A site that mixes oily side chains with charged ones poses a double problem: a binder must cover the hydrocarbon without stranding a charge away from water or a partner. Mediator of RNA polymerase II transcription subunit 15 presented such a surface, largely helical, with leucine, valine and methionine lying among histidines and acidic and basic residues.

Target sequence: MDVSGQETDWRSAAFRQKLVSQIEDAMRKAGVAHSKSSKDMESHVFLKAKTRDEYLSLVARLIIHFRDIHNKKSQASVSGKSSF

Starting design, a 69-residue minibinder with three helices: SMSPEELAREIVRDLFRSLPRARAARLGRLQVELFEFYVRKGAGFGSREERRSKRAFIEELRRLVEGLN

This is the structural model for those sequences.
Amino acid sequence: MDVSGQETDWRSAAFRQKLVSQIEDAMRKAGVAHSKSSKDMESHVFLKAKTRDEYLSLVARLIIHFRDIHNKKSQASVSGKSSF
Amino acid sequence: SMSPEELAREIVRDLFRSLPRARAARLGRLQVELFEFYVRKGAGFGSREERRSKRAFIEELRRLVEGLN
Repeated sequence: MDVSGQETDWRSAAFRQKLVSQIEDAMRKAGVAHSKSSKDMESHVFLKAKTRDEYLSLVARLIIHFRDIHNKKSQASVSGKSSF
Repeated sequence: SMSPEELAREIVRDLFRSLPRARAARLGRLQVELFEFYVRKGAGFGSREERRSKRAFIEELRRLVEGLN
């Protein structure tokens, strides 16, 4: 089996840590990062997801959510910022 | 401008455009659980207005997700 490793190995520590780092970066840019919050959120997703697709979808949507908070601050012509 | 309620609606809309209904409903429930967990772990952080907005977001998201099932 040709394991490209990274996609089929979503339970590996290296893959999970990469996603934790991406979540942390997004949360920091959104101004909402707390001590270990990115690791805790990834761990929660990892525990609850039943499949690789669910895990990746939840992580991606989490990252997009925090990036959207950051982007809307710079795009808003009015102070209607997303507060999440 | 995007209120917490509008943000919740956009998330649900995107789920249905991206996934079959059954998957969208499950992913929505998991997303509610995730954000409730996040708010619990960060209780006391942020301004009072920020905490209120997070609560409104989660309540609307839960309402939309549960109303679909």

Each candidate was made from the best design so far, called the reference, and compared with it. All structures and binding effects described here came from computation and were not measured in an experiment.

## Candidate 1: Leu34 and Phe57

The binder received two changes, Leu34 to Phe and Phe57 to Lys. Leu34, on its second helix, had rested against the target's Met41, His44, Val45 and Leu62, while Phe57, on its third, had met target Phe84. Predicted binding was reduced. No reliable bound arrangement emerged, so crowding by the new ring and loss of the old one both remained possible causes.

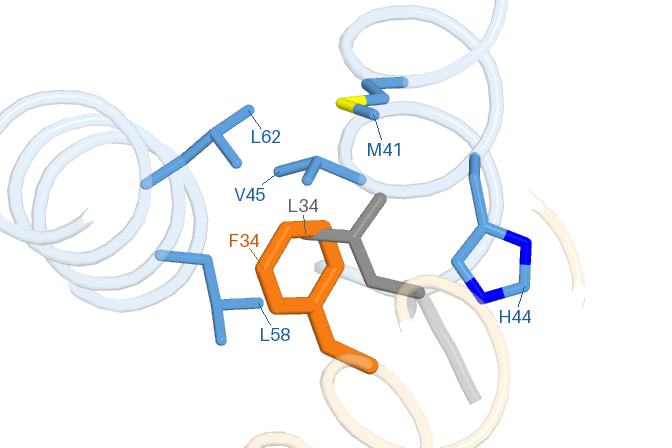
Leu34 to Phe, with the old side chain in gray, the new one in orange, and target Met41, His44, Val45, Leu58 and Leu62 in blue. These views use one predicted model apiece and draw its polar contacts as dashes; the text follows the consensus of the predictions, so the two can differ.

## Candidate 2: Leu15 and Phe57

Leu15 to Gln was paired with Phe57 to Asp. Leu15, on the binder's first helix, had only grazed target Arg61, and Phe57 had lain against target Phe84. This candidate came out behind in the prediction. Its position on the target was uncertain, and either exchange of a nonpolar group for a polar one could have been responsible.

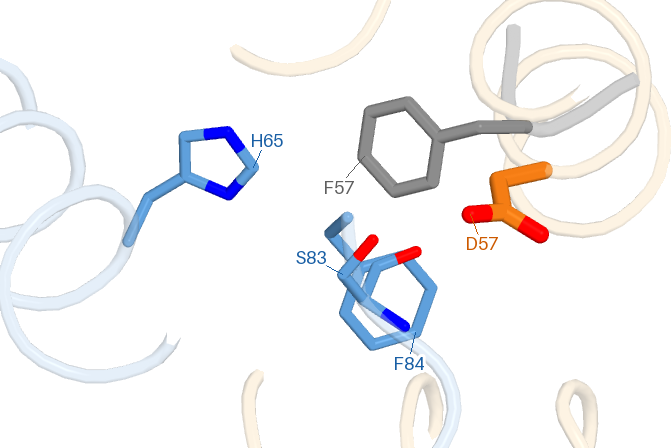
Phe57 to Asp, shown with target His65, Ser83 and Phe84.

## Candidate 3: Gly42 and Lys54

The next changes were Gly42 to Asn on the second helix and Lys54 to Glu on the third. The glycine had no lasting partner, and the lysine had leaned on target Phe84. Predicted binding was greatly improved, and both changes passed into a new reference.

Asn42 lay against target His34 and hydrogen-bonded to it, while binder Glu54 formed a hydrogen bond to target His65. The binder also shifted: its Ile11 reached target Arg61, its Gln31 and Leu34 reached target Leu58, and its Phe35 left target Met41, Leu62 and Phe84. Amides and carboxylates are good partners for histidine and may have favored the new seating, although neither change could be credited separately.

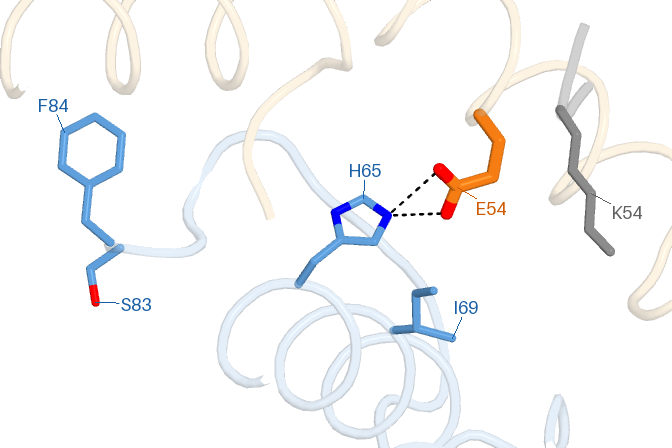
Lys54 to Glu, shown with target His65, Ile69, Ser83 and Phe84.

## Candidate 4: Leu34 and Lys41

Leu34 to Asp and Lys41 to Arg both fell on the second helix. The leucine had touched target Met41, His44, Val45, Leu58 and Leu62, whereas the lysine had scarcely reached target His34. The pair was far inferior by the score and gave no dependable structure of the complex. The cost of burying a carboxylate among nonpolar groups was the likeliest cause, though the arginine was not tested alone.

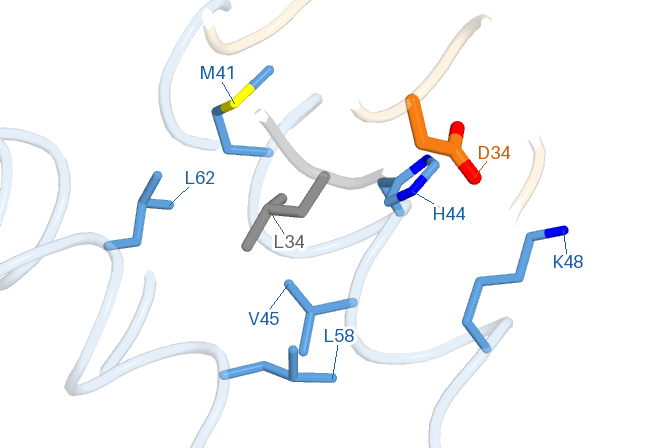
Leu34 to Asp, overlaid on the earlier design's pose, with target Met41, His44, Val45, Lys48, Leu58 and Leu62.

## Candidate 5: Phe57

Phe57 to Tyr added a hydroxyl to a binder ring that now rested on target His65. Predicted binding was sharply reduced. The tyrosine kept no stable contact, and binder Gln31 lost target Leu58, although binder Phe35 and Glu54 settled against target Leu62 and His65, respectively. The longer, more polar ring may have fitted poorly where phenylalanine had sat.

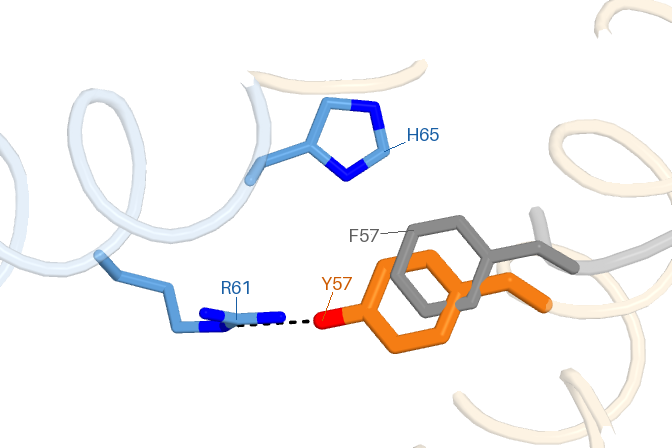
Phe57 to Tyr, shown with target Arg61 and His65.

## Candidate 6: Gly46

Gly46 to Met placed a side chain in the loop between the second and third helices, where glycine had made no persistent contact with the target. The candidate came out ahead in the prediction and became the reference.

Met46 did not engage the target either. Elsewhere, the backbone of binder Met2 gained a hydrogen bond to target Lys72, binder Phe35 met target Leu62, and binder Glu54 pressed against target His65. The effect was presumably indirect, perhaps through a less flexible loop. The last two contacts had also appeared in candidate 5, so they were no guarantee of a gain.

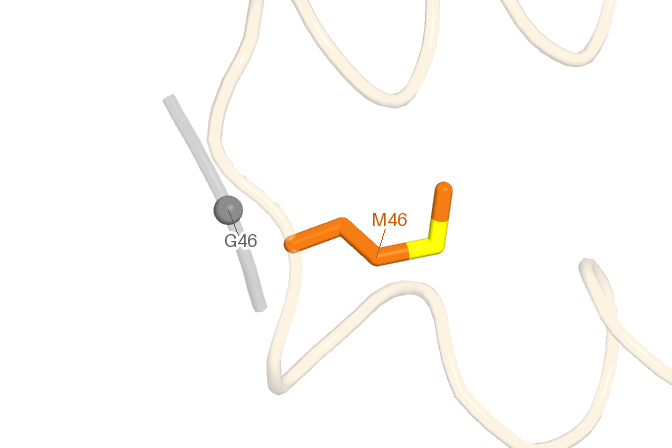
Gly46 to Met, with no target residue near enough to be drawn.

## Candidate 7: Leu34 and Phe45

Leu34 to Val was combined with Phe45 to Tyr, both on the second helix. The leucine had contacted target His44, Val45, Leu58 and Leu62, and the phenylalanine target His34. Predicted binding was essentially unchanged, and the reference stood. Val34 retained only target Val45 and Leu62, while Tyr45 stayed on the histidine. A smaller aliphatic group apparently sufficed at position 34, at least in this pairing.

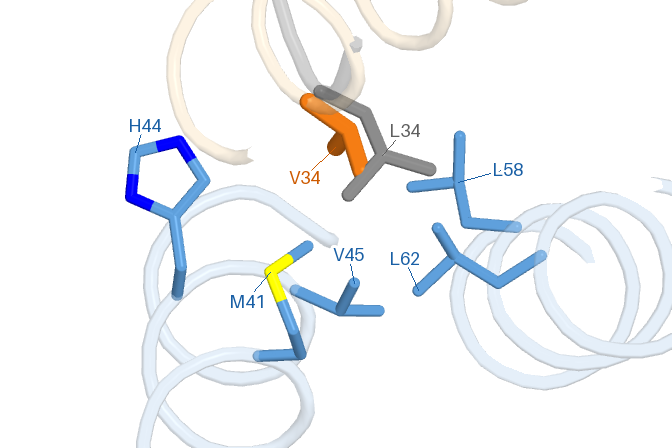
Leu34 to Val, shown with target Met41, His44, Val45, Leu58 and Leu62.

## Candidate 8: Phe35

Phe35 to Gln replaced a second-helix ring that had spanned target Arg61, Leu62 and His65. This candidate fell far behind in the prediction. Of those partners the glutamine kept only His65, to which it hydrogen-bonded. Binder Asp14 gained a salt bridge to target Arg61 and binder Leu15 moved against that arginine, but the binder's Ser1, Ile11 and Leu27 lost contacts. The new polar bonds seemed a poor exchange for a broad nonpolar face.

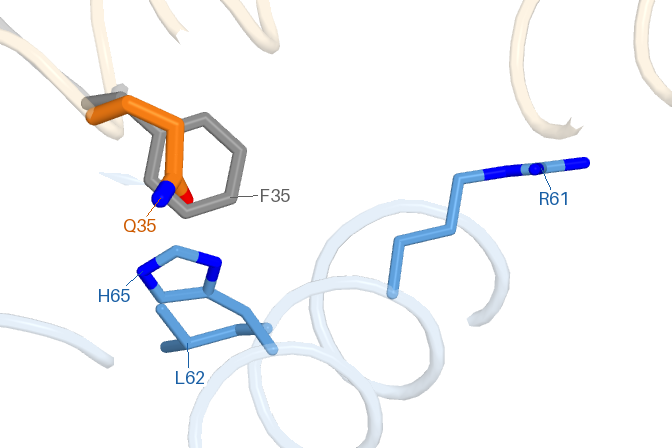
Phe35 to Gln, shown with target Arg61, Leu62 and His65.

## Candidate 9: Phe57

Phe57 to Leu substituted an aliphatic group for the ring lying on target His65. By the score, the result was markedly inferior. Leucine hardly reached the histidine, the binder moved, and its Ser1 and Met2 let go of target Lys72. Taken with the tyrosine result, this suggested that the position needed the shape of phenylalanine as well as its nonpolar character.

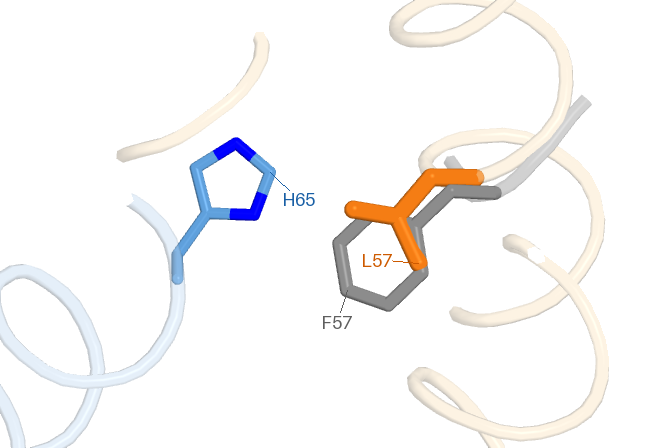
Phe57 to Leu, shown with target His65.

## Candidate 10: Asn42

Asn42 to Ser shortened a binder side chain that, in the current reference, only brushed target Val32 and Ser37. The prediction placed the two designs about level, and asparagine was kept. Serine hydrogen-bonded to target His34, while binder Phe35 lost target Leu62. Either small polar residue appeared acceptable here.

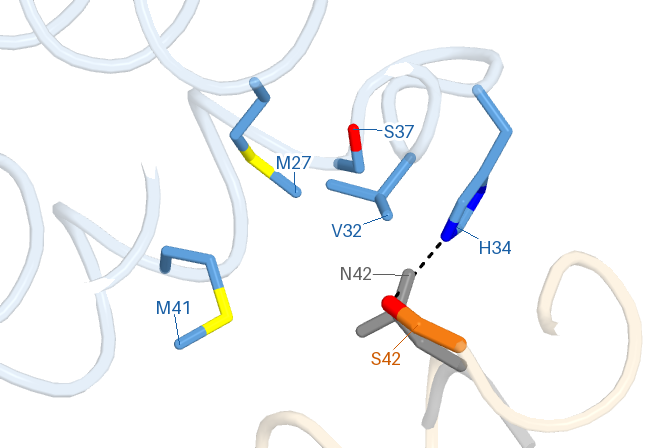
Asn42 to Ser, shown with target Met27, Val32, His34, Ser37 and Met41.

## Candidate 11: Phe35 and Phe37

Phe35 to Leu and Phe37 to Ser altered two rings of the second helix. The first had covered target Arg61, Leu62 and His65, and the second target Asp40, Met41 and His44. Predicted binding was greatly reduced. Leu35 held only target His65, and Ser37 found no regular partner. The binder's Ser1, Met2 and Ile11 also lost contacts, while its Glu33 and Tyr38 gained some. Lost aromatic surface probably explained the decline, with the share of each change unresolved.

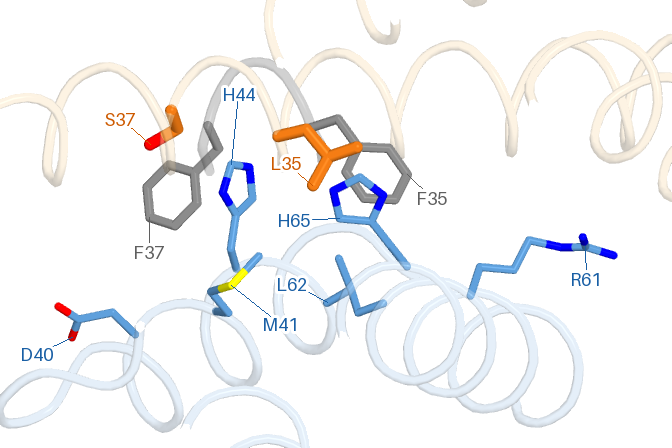
Phe35 to Leu and Phe37 to Ser, shown with target Asp40, Met41, His44, Arg61, Leu62 and His65.

## Candidate 12: Ile11 and Phe45

Ile11 to Glu and Phe45 to Arg introduced charges where the first-helix isoleucine had met target Arg61 and the phenylalanine had met target His34. The candidate was inferior by the score. Glu11 made only glancing contact with target Arg61 and formed no salt bridge, whereas Arg45 lay along the histidine and hydrogen-bonded to it. Losing the isoleucine's contact may have mattered, but the two changes were not separated.

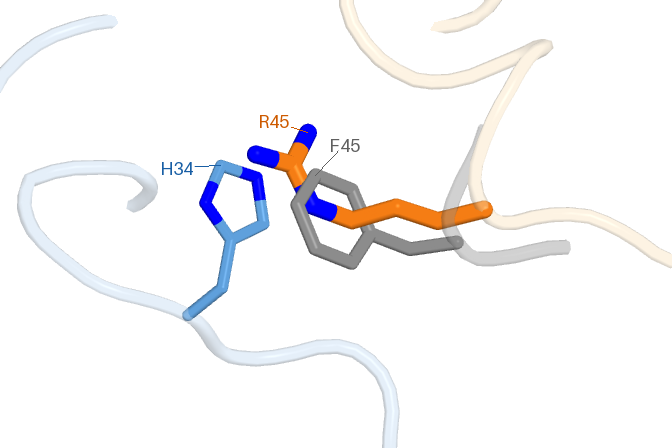
Phe45 to Arg, shown with target His34.

## Candidate 13: Tyr38

Tyr38 to Arg changed a second-helix residue that had rested on target Met41 and Phe66. Predicted binding stayed about the same, and the change was not carried forward. Arginine kept both partners, although binder Phe35 lost target Leu62. Its methylene chain and flat guanidinium group could plausibly cover much the same surface as the ring.

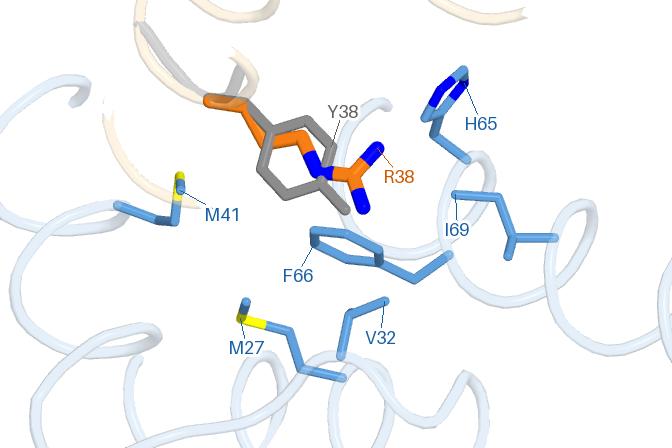
Tyr38 to Arg, shown with target Met27, Val32, Met41, His65, Phe66 and Ile69.

## Candidate 14: Gln31

Gln31 to Glu put a charge on a second-helix side chain that had touched target Leu58 and Arg61. The candidate was comparable by the score, so glutamine remained. Glutamate formed a salt bridge with that arginine but left the leucine. The attraction may have been offset by the lost contact and the cost of removing water from the charges.

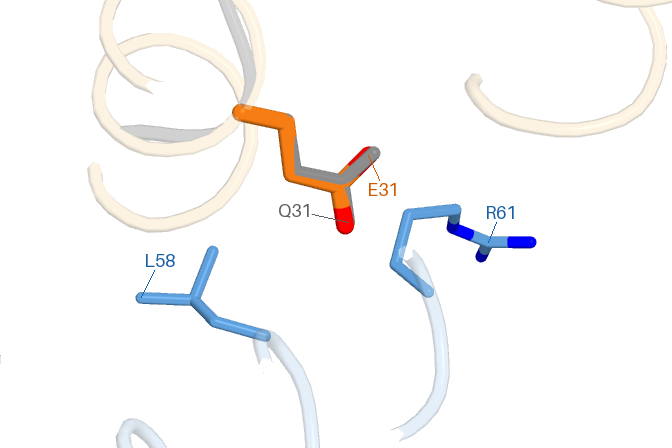
Gln31 to Glu, shown with target Leu58 and Arg61.

## Candidate 15: Phe37 and Phe57

Phe37 to Leu accompanied Phe57 to Tyr. The former ring had lain across target Asp40, Met41 and His44, and the latter on target His65. In the prediction, this pair came out behind. Leu37 kept all but Asp40 of those partners, and Tyr57 this time stayed on its histidine, while binder Ser1 lost target Lys72 and binder Phe35 lost target Arg61. Tyrosine had been unfavorable alone in an earlier reference and may have contributed again, leaving the leucine's effect uncertain.

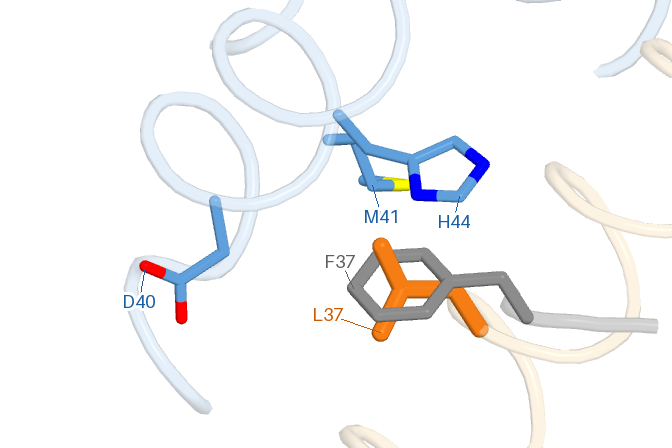
Phe37 to Leu, shown with target Asp40, Met41 and His44.

## Candidate 16: Lys41

Lys41 to Asn removed a charge from a second-helix position with no sustained target contact. Predicted binding was effectively unchanged, and the reference was retained. Asparagine just skimmed target His34, and binder Phe35 lost target Leu62. The position seemed too peripheral for this exchange to matter.

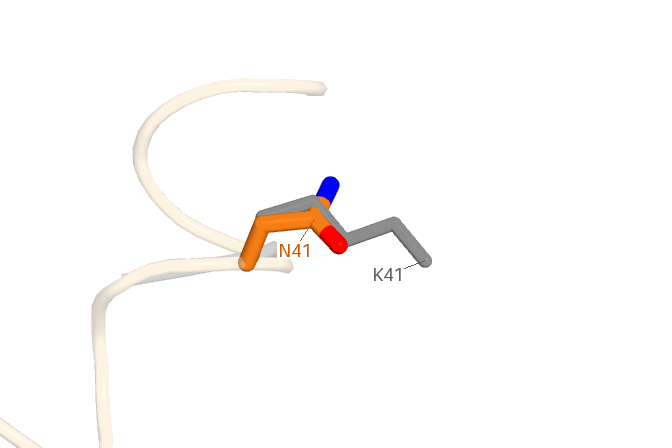
Lys41 to Asn, with no target residue close enough to be shown.

## The final design and the preferences of the site

Candidate 6 was the best design overall. It carried Gly42 to Asn, Gly46 to Met and Lys54 to Glu, was far superior to the start by the score, and had a confidently modelled interface.

Final sequence: SMSPEELAREIVRDLFRSLPRARAARLGRLQVELFEFYVRKNAGFMSREERRSERAFIEELRRLVEGLN

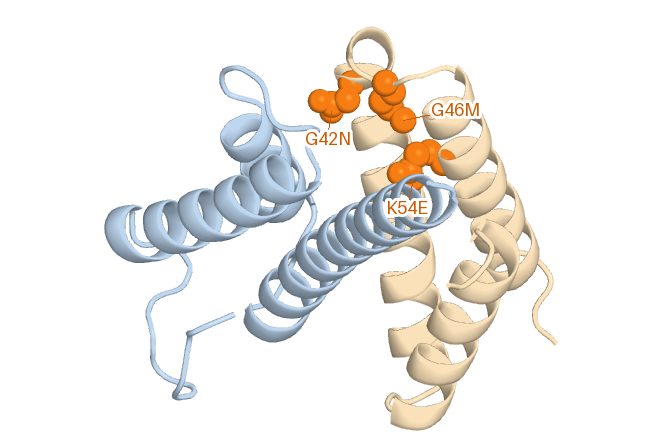
The whole final complex, with the target in pale blue, the binder in pale orange, and side chains that differ from the start as orange spheres.

The predictions favored a largely nonpolar face on the binder's second helix. This meant leucine, or perhaps valine, at position 34 against target Val45 and Leu62, and phenylalanine at 35 across target Arg61, Leu62 and His65. Binder Phe37 covered target Met41 and His44, and binder Phe45 met target His34, though neither was varied alone. Position 38 accepted tyrosine or arginine, both long enough to reach target Met41 and Phe66.

On the third helix, phenylalanine was preferred at 57, sharing target His65 with a hydrogen-bonding glutamate at 54. That glutamate was favored jointly with asparagine at 42, where serine also served, and methionine was preferred to glycine at loop position 46. Around this core, binder Arg26, Glu33 and Glu50 formed salt bridges with target Glu54, Lys48 and Lys73, respectively, but their worth went untested.

The predictions argued against replacing the binder's Phe35 or Phe57 and, from paired changes only, against a charge or a large ring at 34. They also gave no reward for a hydrogen bond at 35 or a salt bridge at 31 obtained at the expense of nonpolar contact.